The target is a bacterial protein that folds into a four-helix bundle. Its binding site runs across several helices and nearby loops, mixing hydrophobic patches with charged side chains.

Target sequence: MDKADKFDLERRTTKFGVAAIRFCQTVSSSPVTVPLLTQLVRAATSIGANYAEANDAESPRDFRHKIGICRKESRECKHWLTMLAAAVPTRRAEMRELWQEAKELNLIFGAALRTLDRKQRED

Starting minibinder: QKKYSIEEIKKLASLIYENYKVNEAEDDDDDEVFGDGGDDSGSDEEEIALAIFELVRKNPPVLFRFL

Modelled complex:
């Protein structure tokens, strides 16, 4: 990932989805891997889609909602990668790179939400 | 649309970055598979701070309404 992509979250989240797709395309299909790969691709590509929608949000509540989805989906990517590492341990090093990026995205979106949610203790 | 100065954008981005650092330190991932890799493949602090700055810069009317 070049340096310019790391500054631009819209670009960064899109590249993450693409990297997940490219990785999943190289994993042998089996009754065990197919459902895990399906979930990873869905979650990974959803991050960028929802971030793009957040950038076009019409209200603060809409923005917060879309960022919340980004946080949730980045956390799910970490989970599916952990499951994939159990299924295909020989590819763990490649999964670690994706997992680290998902972790960073999750932390960035979580920090944004925490800052935005100073008044959002809804009970 | 409202206009926000560079200094206002930097201030909000700094608040978000501070929460990023706190969350990173407190929520150190327990994942036994990846969490102890000793890997330096992630973004450095400057890159994270710039990504947060861009997030704030692109969405100032929305983000500043929360403050």
């Amino acid at each position: 990932m070049d340096k310019a992509d790391k500054f631009d979250l819209e670009r960064r989240t899109t590249k993450f989805g693409v990297a997940a797709i490219r990785f999943c395309q190289t994993v042998s299909s089996s009754p065990v891997t197919v459902p895990l790969l399906t979930q990873l691709v869905r979650a990974a590509t959803s991050i960028g889609a929802n971030y793009a929608e957040a950038n076009d949000a019409e209200s603060p509540r809409d923005f917060r909602h879309k960022i919340g989805i980004c946080r949730k989906e980045s956390r799910e990517c970490k989970h599916w990668l952990t499951m994939l590492a159990a299924a295909v341990p020989t590819r763990r090093a490649e999964m670690r790179e994706l997992w680290q990026e998902a972790k960073e995205l999750n932390l960035i979106f979580g920090a944004a939400l925490r800052t935005l949610d100073r008044k959002q203790r809804e009970d | 649309q409202k206009k926000y100065s560079i200094e206002e954008i930097k201030k909000l981005a700094s608040l978000i970055y501070e929460n990023y650092k706190v969350n990173e330190a407190e929520d150190d991932d327990d994942d036994e598979v990846f969490g102890d890799g000793g890997d330096d493949s992630g973004s450095d602090e400057e890159e994270i701070a710039l990504a947060i700055f861009e997030l704030v810069r692109k969405n100032p009317p929305v983000l500043f309404r929360f403050l």

The binder meets this site with two helices and the acidic loop between them. Each step mutates the template, meaning the best design so far, and is judged against it. All structures and binding effects here are model predictions, not experimental findings.

We begin with D to Y at position 29 and L to Q at position 55. The loop's D29 grazes target W99 and K103, while L55, in the second helix, rests on target L9. The pair is predicted to bind far more loosely and is dropped. No reliable pose emerges. A polar glutamine may suit that leucine contact poorly, though either mutation could be responsible.

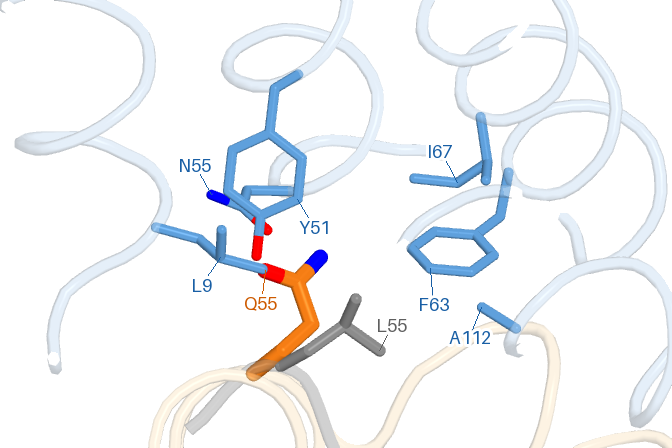
L to Q at position 55, overlaid on the template's pose near target L9, Y51 and F63, with the old side chain gray, the new one orange and target residues blue. Here and below, any dashes link polar atoms that lie close in one sampled model; the description keeps to bonds found in a majority of the models.

Next come D to I at position 39, a loop residue lying against target R96, and L to R at position 63, which touches target F63 and L116 from the second helix. This variant seems, in the model, to bind less strongly, so the template stays. Its pose is uncertain. Removing an acid beside an arginine and putting a charge on a hydrophobic patch are both plausible costs.

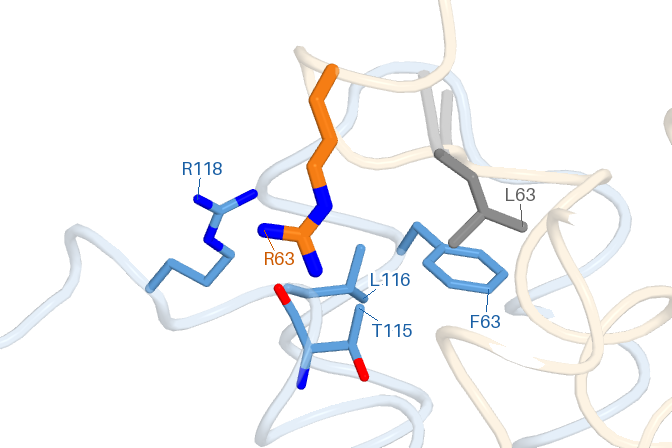
L to R at position 63, overlaid on the template's pose near target F63 and L116.

V62, in the binder's second helix, sits against target S59, P60 and F63. With V to I at position 62, predicted affinity is preserved, and the template keeps valine. Isoleucine touches the same residues, so its extra carbon apparently finds little to do.

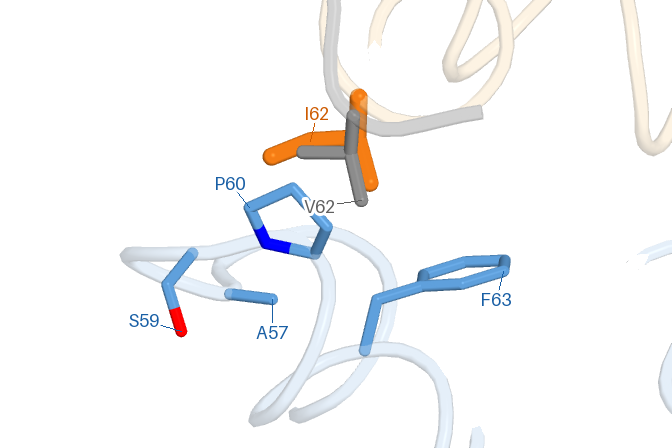
V to I at position 62, beside target S59, P60 and F63.

Now F to L at position 34 joins L to S at position 55. The loop's F34 nestles among target L81, T82, A85, R92, M95, R96 and W99, and L55 leans on target L9. By the model's estimate, these mutations leave the binder holding on far less tightly, and neither is kept. There is no dependable pose to inspect. Both shrink a hydrophobic side chain, which may leave gaps, but their effects cannot be separated.

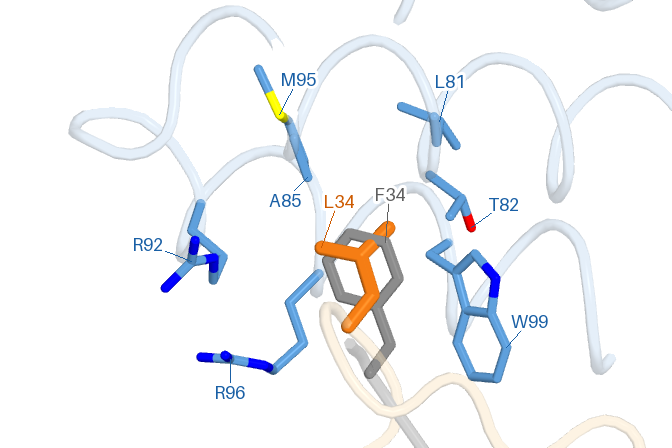
F to L at position 34, among target L81, T82, M95 and W99.

The next step pairs Y to L at position 20 with L to F at position 63. Y20, in the first helix, lies on target L107 and I108, and L63 on target F63 and L116. Predicted affinity falls sharply, and the template stands. The model cannot place this variant with confidence. Leucine may cover less of the target than tyrosine does, but neither mutation is tested alone.

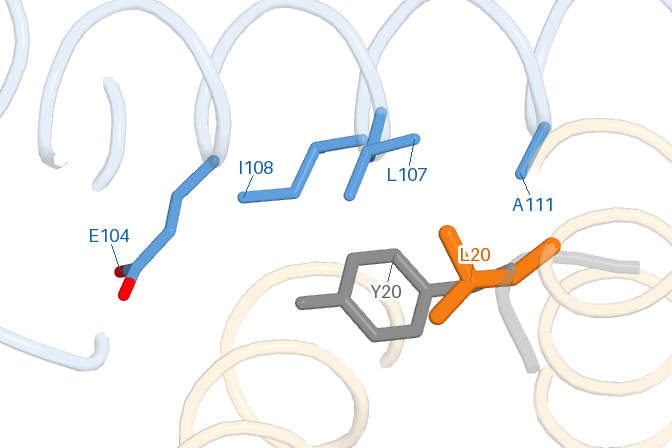
Y to L at position 20, near target L107 and I108.

N to L at position 23 changes a first-helix residue that only brushes target L107, G110, A111 and R114. In this variant the predicted hold on the target is stronger, and it becomes the template. Leucine settles onto G110, A111 and R114, while binder N19 gains a hydrogen bond to R114. Glycine and alanine leave a shallow nonpolar surface, which likely suits leucine better than a polar amide.

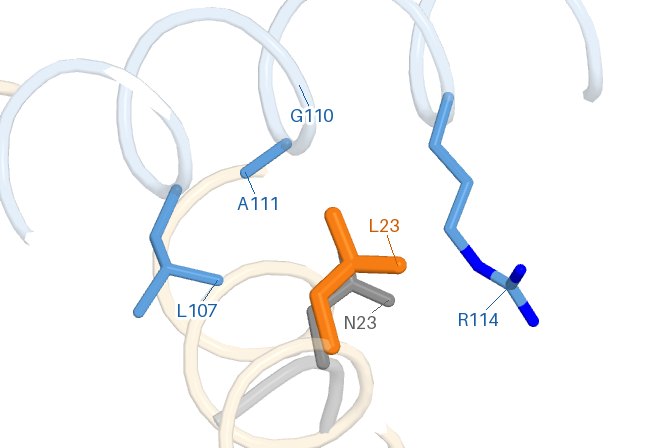
N to L at position 23, facing target G110, A111 and R114.

As for L to P at position 63, where leucine meets target F63 and L116, the variant is predicted to bind more loosely and is set aside. Proline keeps F63 but loses L116, and binder R65 comes away from target P60. Its short ring, which also removes a backbone hydrogen bond donor, probably costs both reach and helical shape.

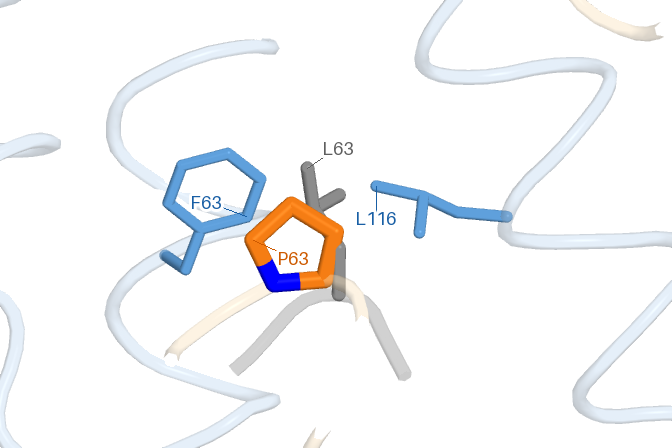
L to P at position 63, beside target F63 and L116.

L to E at position 15 comes with L to F at position 55. L15, in the first helix, skims target T115, and L55 touches target L9. The modelled variant appears to bind more strongly, and both mutations carry forward. E15 forms a salt bridge with target K119. F55 keeps L9 and also reaches target Y51, F63, I67 and A112, while binder F66 gains target R64 and binder A51 and R65 lose some packing. The ring seems to fill a roomy hydrophobic pocket, though the new charge pair may share the credit.

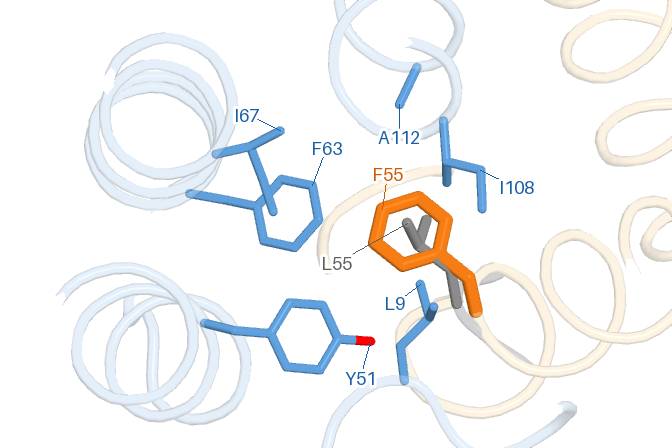
L to F at position 55, among target L9, Y51, F63, I67 and A112.

The loop's G42 barely reaches target Q100 and E104. With G to A at position 42, computed affinity holds steady, and the template is unchanged. The new methyl group rests on Q100, probably too small a contact to matter.

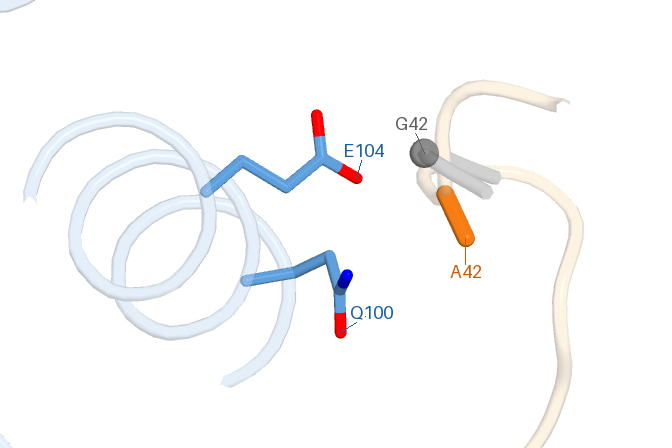
G to A at position 42, near target Q100 and E104.

Next are N to E at position 19 and L to Q at position 67. N19, in the first helix, lies against target A111 and R114 and hydrogen bonds to R114 and T115, while the terminal L67 touches target K119. The model suggests about equally tight binding, so neither is adopted. E19 forms salt bridges with target R114 and R118, but Q67 has no lasting contact and binder F66 loses target R64 and L116. Gains and losses may cancel.

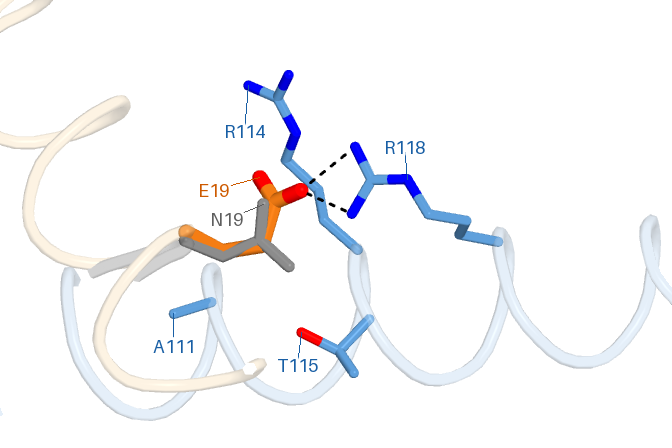
N to E at position 19, near target R114, T115 and R118.

D to E at position 40, in the loop, and P to A at position 60, in the second helix, replace residues with no consistent target contact. Predicted affinity improves, and this is the new template. The replacements make no consistent contact either, so direct interactions do not explain the gain. Nearby, binder N59 now hydrogen bonds to target Y51, and binder V62 and R65 rest on target P60. Removing a proline may let the helix sit better, but E40 could also contribute.

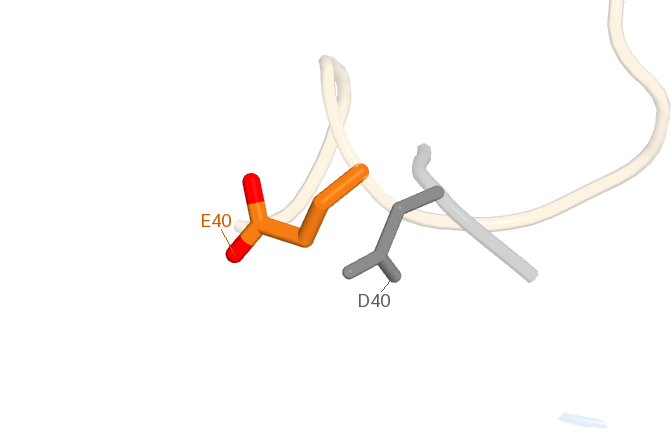
D to E at position 40, with no target residue close enough to draw.

Two loop mutations follow, V to R at position 33 and S to T at position 41. V33 leans on target R92, and S41 grazes target Q100. The computed hold is essentially unchanged, and the template stays. R33 trades packing for a backbone hydrogen bond to R92, while T41 only skims target E97 and Q100. Neither side chain seems to find a useful partner.

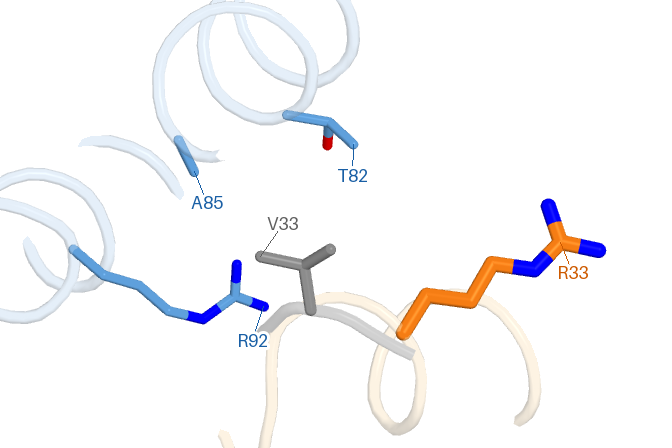
V to R at position 33, near target T82, A85 and R92.

N to D at position 19 alters the residue that touches target A111 and hydrogen bonds to R114 and T115. It is predicted to bind much like the template and is not kept. Aspartate still bonds to T115 and forms salt bridges with R114 and R118. Perhaps the cost of shedding water offsets these charge pairs.

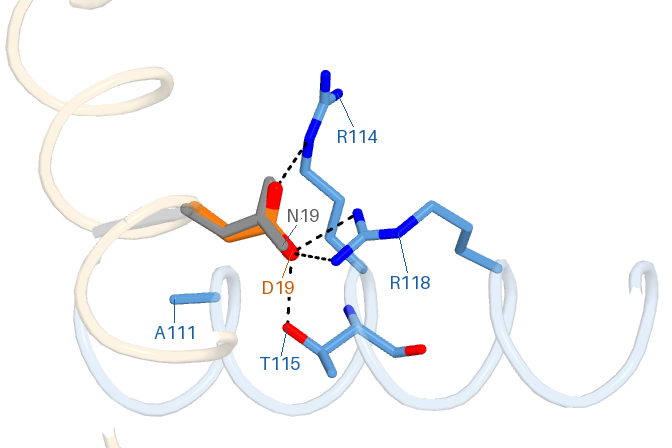
N to D at position 19, beside target R114, T115 and R118.

V to I at position 62 returns, with R to Q at position 65. V62 touches target P60 and F63, while R65, in the same helix, rests on target P60 and hydrogen bonds to the backbone of target E58. The variant looks about as strong in the model, so the template remains. I62 adds target S59, and Q65 keeps P60 without the hydrogen bond, which suggests that bond is dispensable.

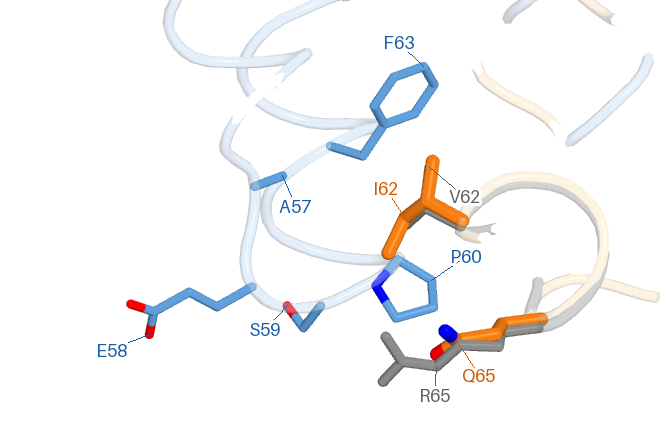
V to I at position 62 and R to Q at position 65, near target E58, S59, P60 and F63.

Where V to I at position 62 is made alone, again starting from contacts with target P60 and F63, predicted affinity stays level. Valine is retained. Isoleucine picks up target S59, but this surface seems content with either branched side chain.

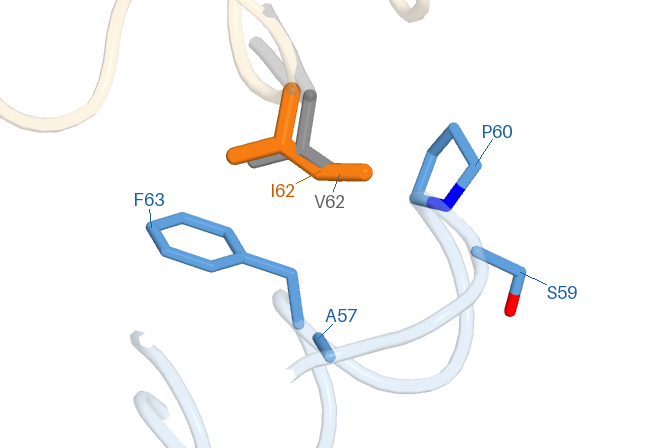
V to I at position 62, against target S59, P60 and F63.

A to I at position 51 enlarges a second-helix residue in faint contact with target K6, F7, R12 and I108. The binder is expected to hold on about as tightly, and the template stands. Isoleucine meets target F7, L9 and R12, but binder I48 and I52 lose target E104 and I108, respectively. The added bulk may simply shift the packing around.

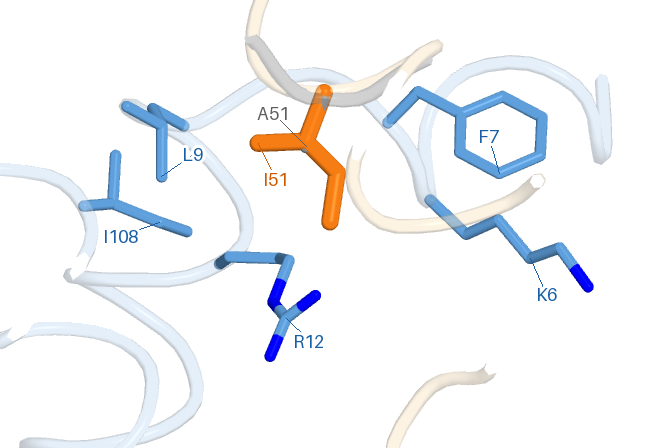
A to I at position 51, near target F7, L9 and R12.

L to Y at position 63 is paired with F to H at position 66. L63 touches target F63 and L116, and F66, at the helix's end, touches target P60, R64, L116 and Q120. Predicted affinity is about unchanged, and neither is adopted. Y63 lies on target T115 and L116 and hydrogen bonds to the backbone of target A112, while H66 loses regular contact. Tyrosine's new interactions may make up for that loss.

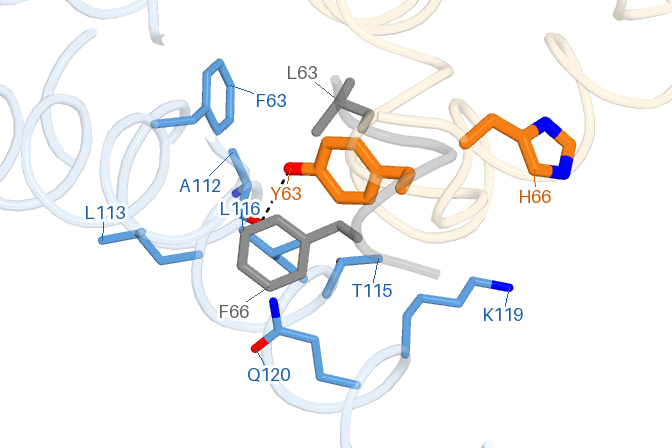
L to Y at position 63 and F to H at position 66, near target F63, A112, T115 and L116.

N to D at position 19 now comes with G to S at position 38. N19 contacts target A111, R114 and T115, while the loop's G38 has no regular partner. The modelled hold is much the same, and the template stays. D19 again pairs with target R114 and R118, and S38 just brushes target Q100. As before, the added charge seems to bring no net benefit.

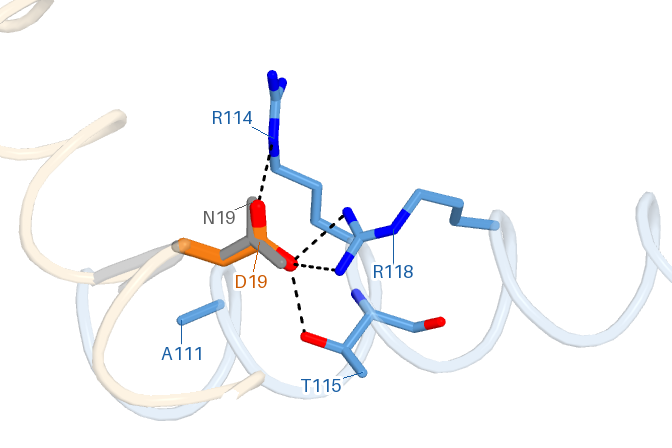
N to D at position 19, facing target A111, R114, T115 and R118.

The best design overall carries E15, L23, E40, F55 and A60, and is predicted to bind far better than the start, with a confidently modelled interface.

Final sequence: QKKYSIEEIKKLASEIYENYKVLEAEDDDDDEVFGDGGDESGSDEEEIALAIFEFVRKNAPVLFRFL

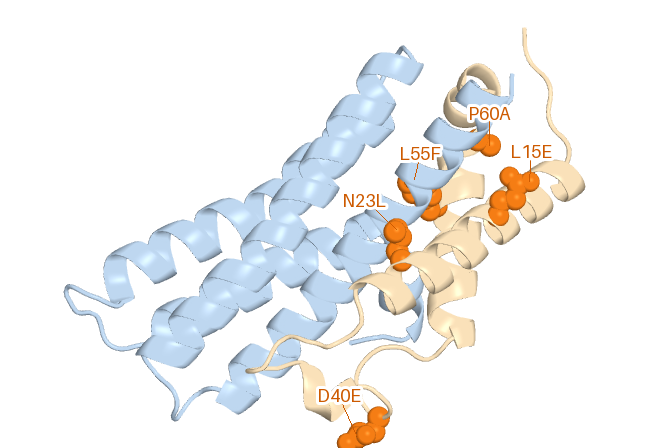
The final complex, with the target pale blue, the binder pale orange and side chains that differ from the start as orange spheres.

The predictions favor a binder that covers this target's hydrophobic patches. The clearest case is leucine at binder position 23, over target G110 and A111. The best design also puts phenylalanine at 55, in the pocket around target L9, Y51, F63 and I67, and keeps F34 beside target M95 and W99 and Y20 on target L107 and I108. Support for those three comes only from paired mutations, but it argues against shrinking them or making position 55 polar.

Position 63 favors a side chain that reaches target L116, such as leucine or, alongside H66, tyrosine. Proline there is best avoided, and possibly arginine too. Position 62 takes valine or isoleucine, and 19 takes asparagine or an acid facing target R114. Glutamate at 15, paired with target K119, and alanine at 60, in place of proline, each belong to a favorable pair of mutations. Extra salt bridges at 19, more bulk at 51 and light contacts along the loop bring no clear predicted gain.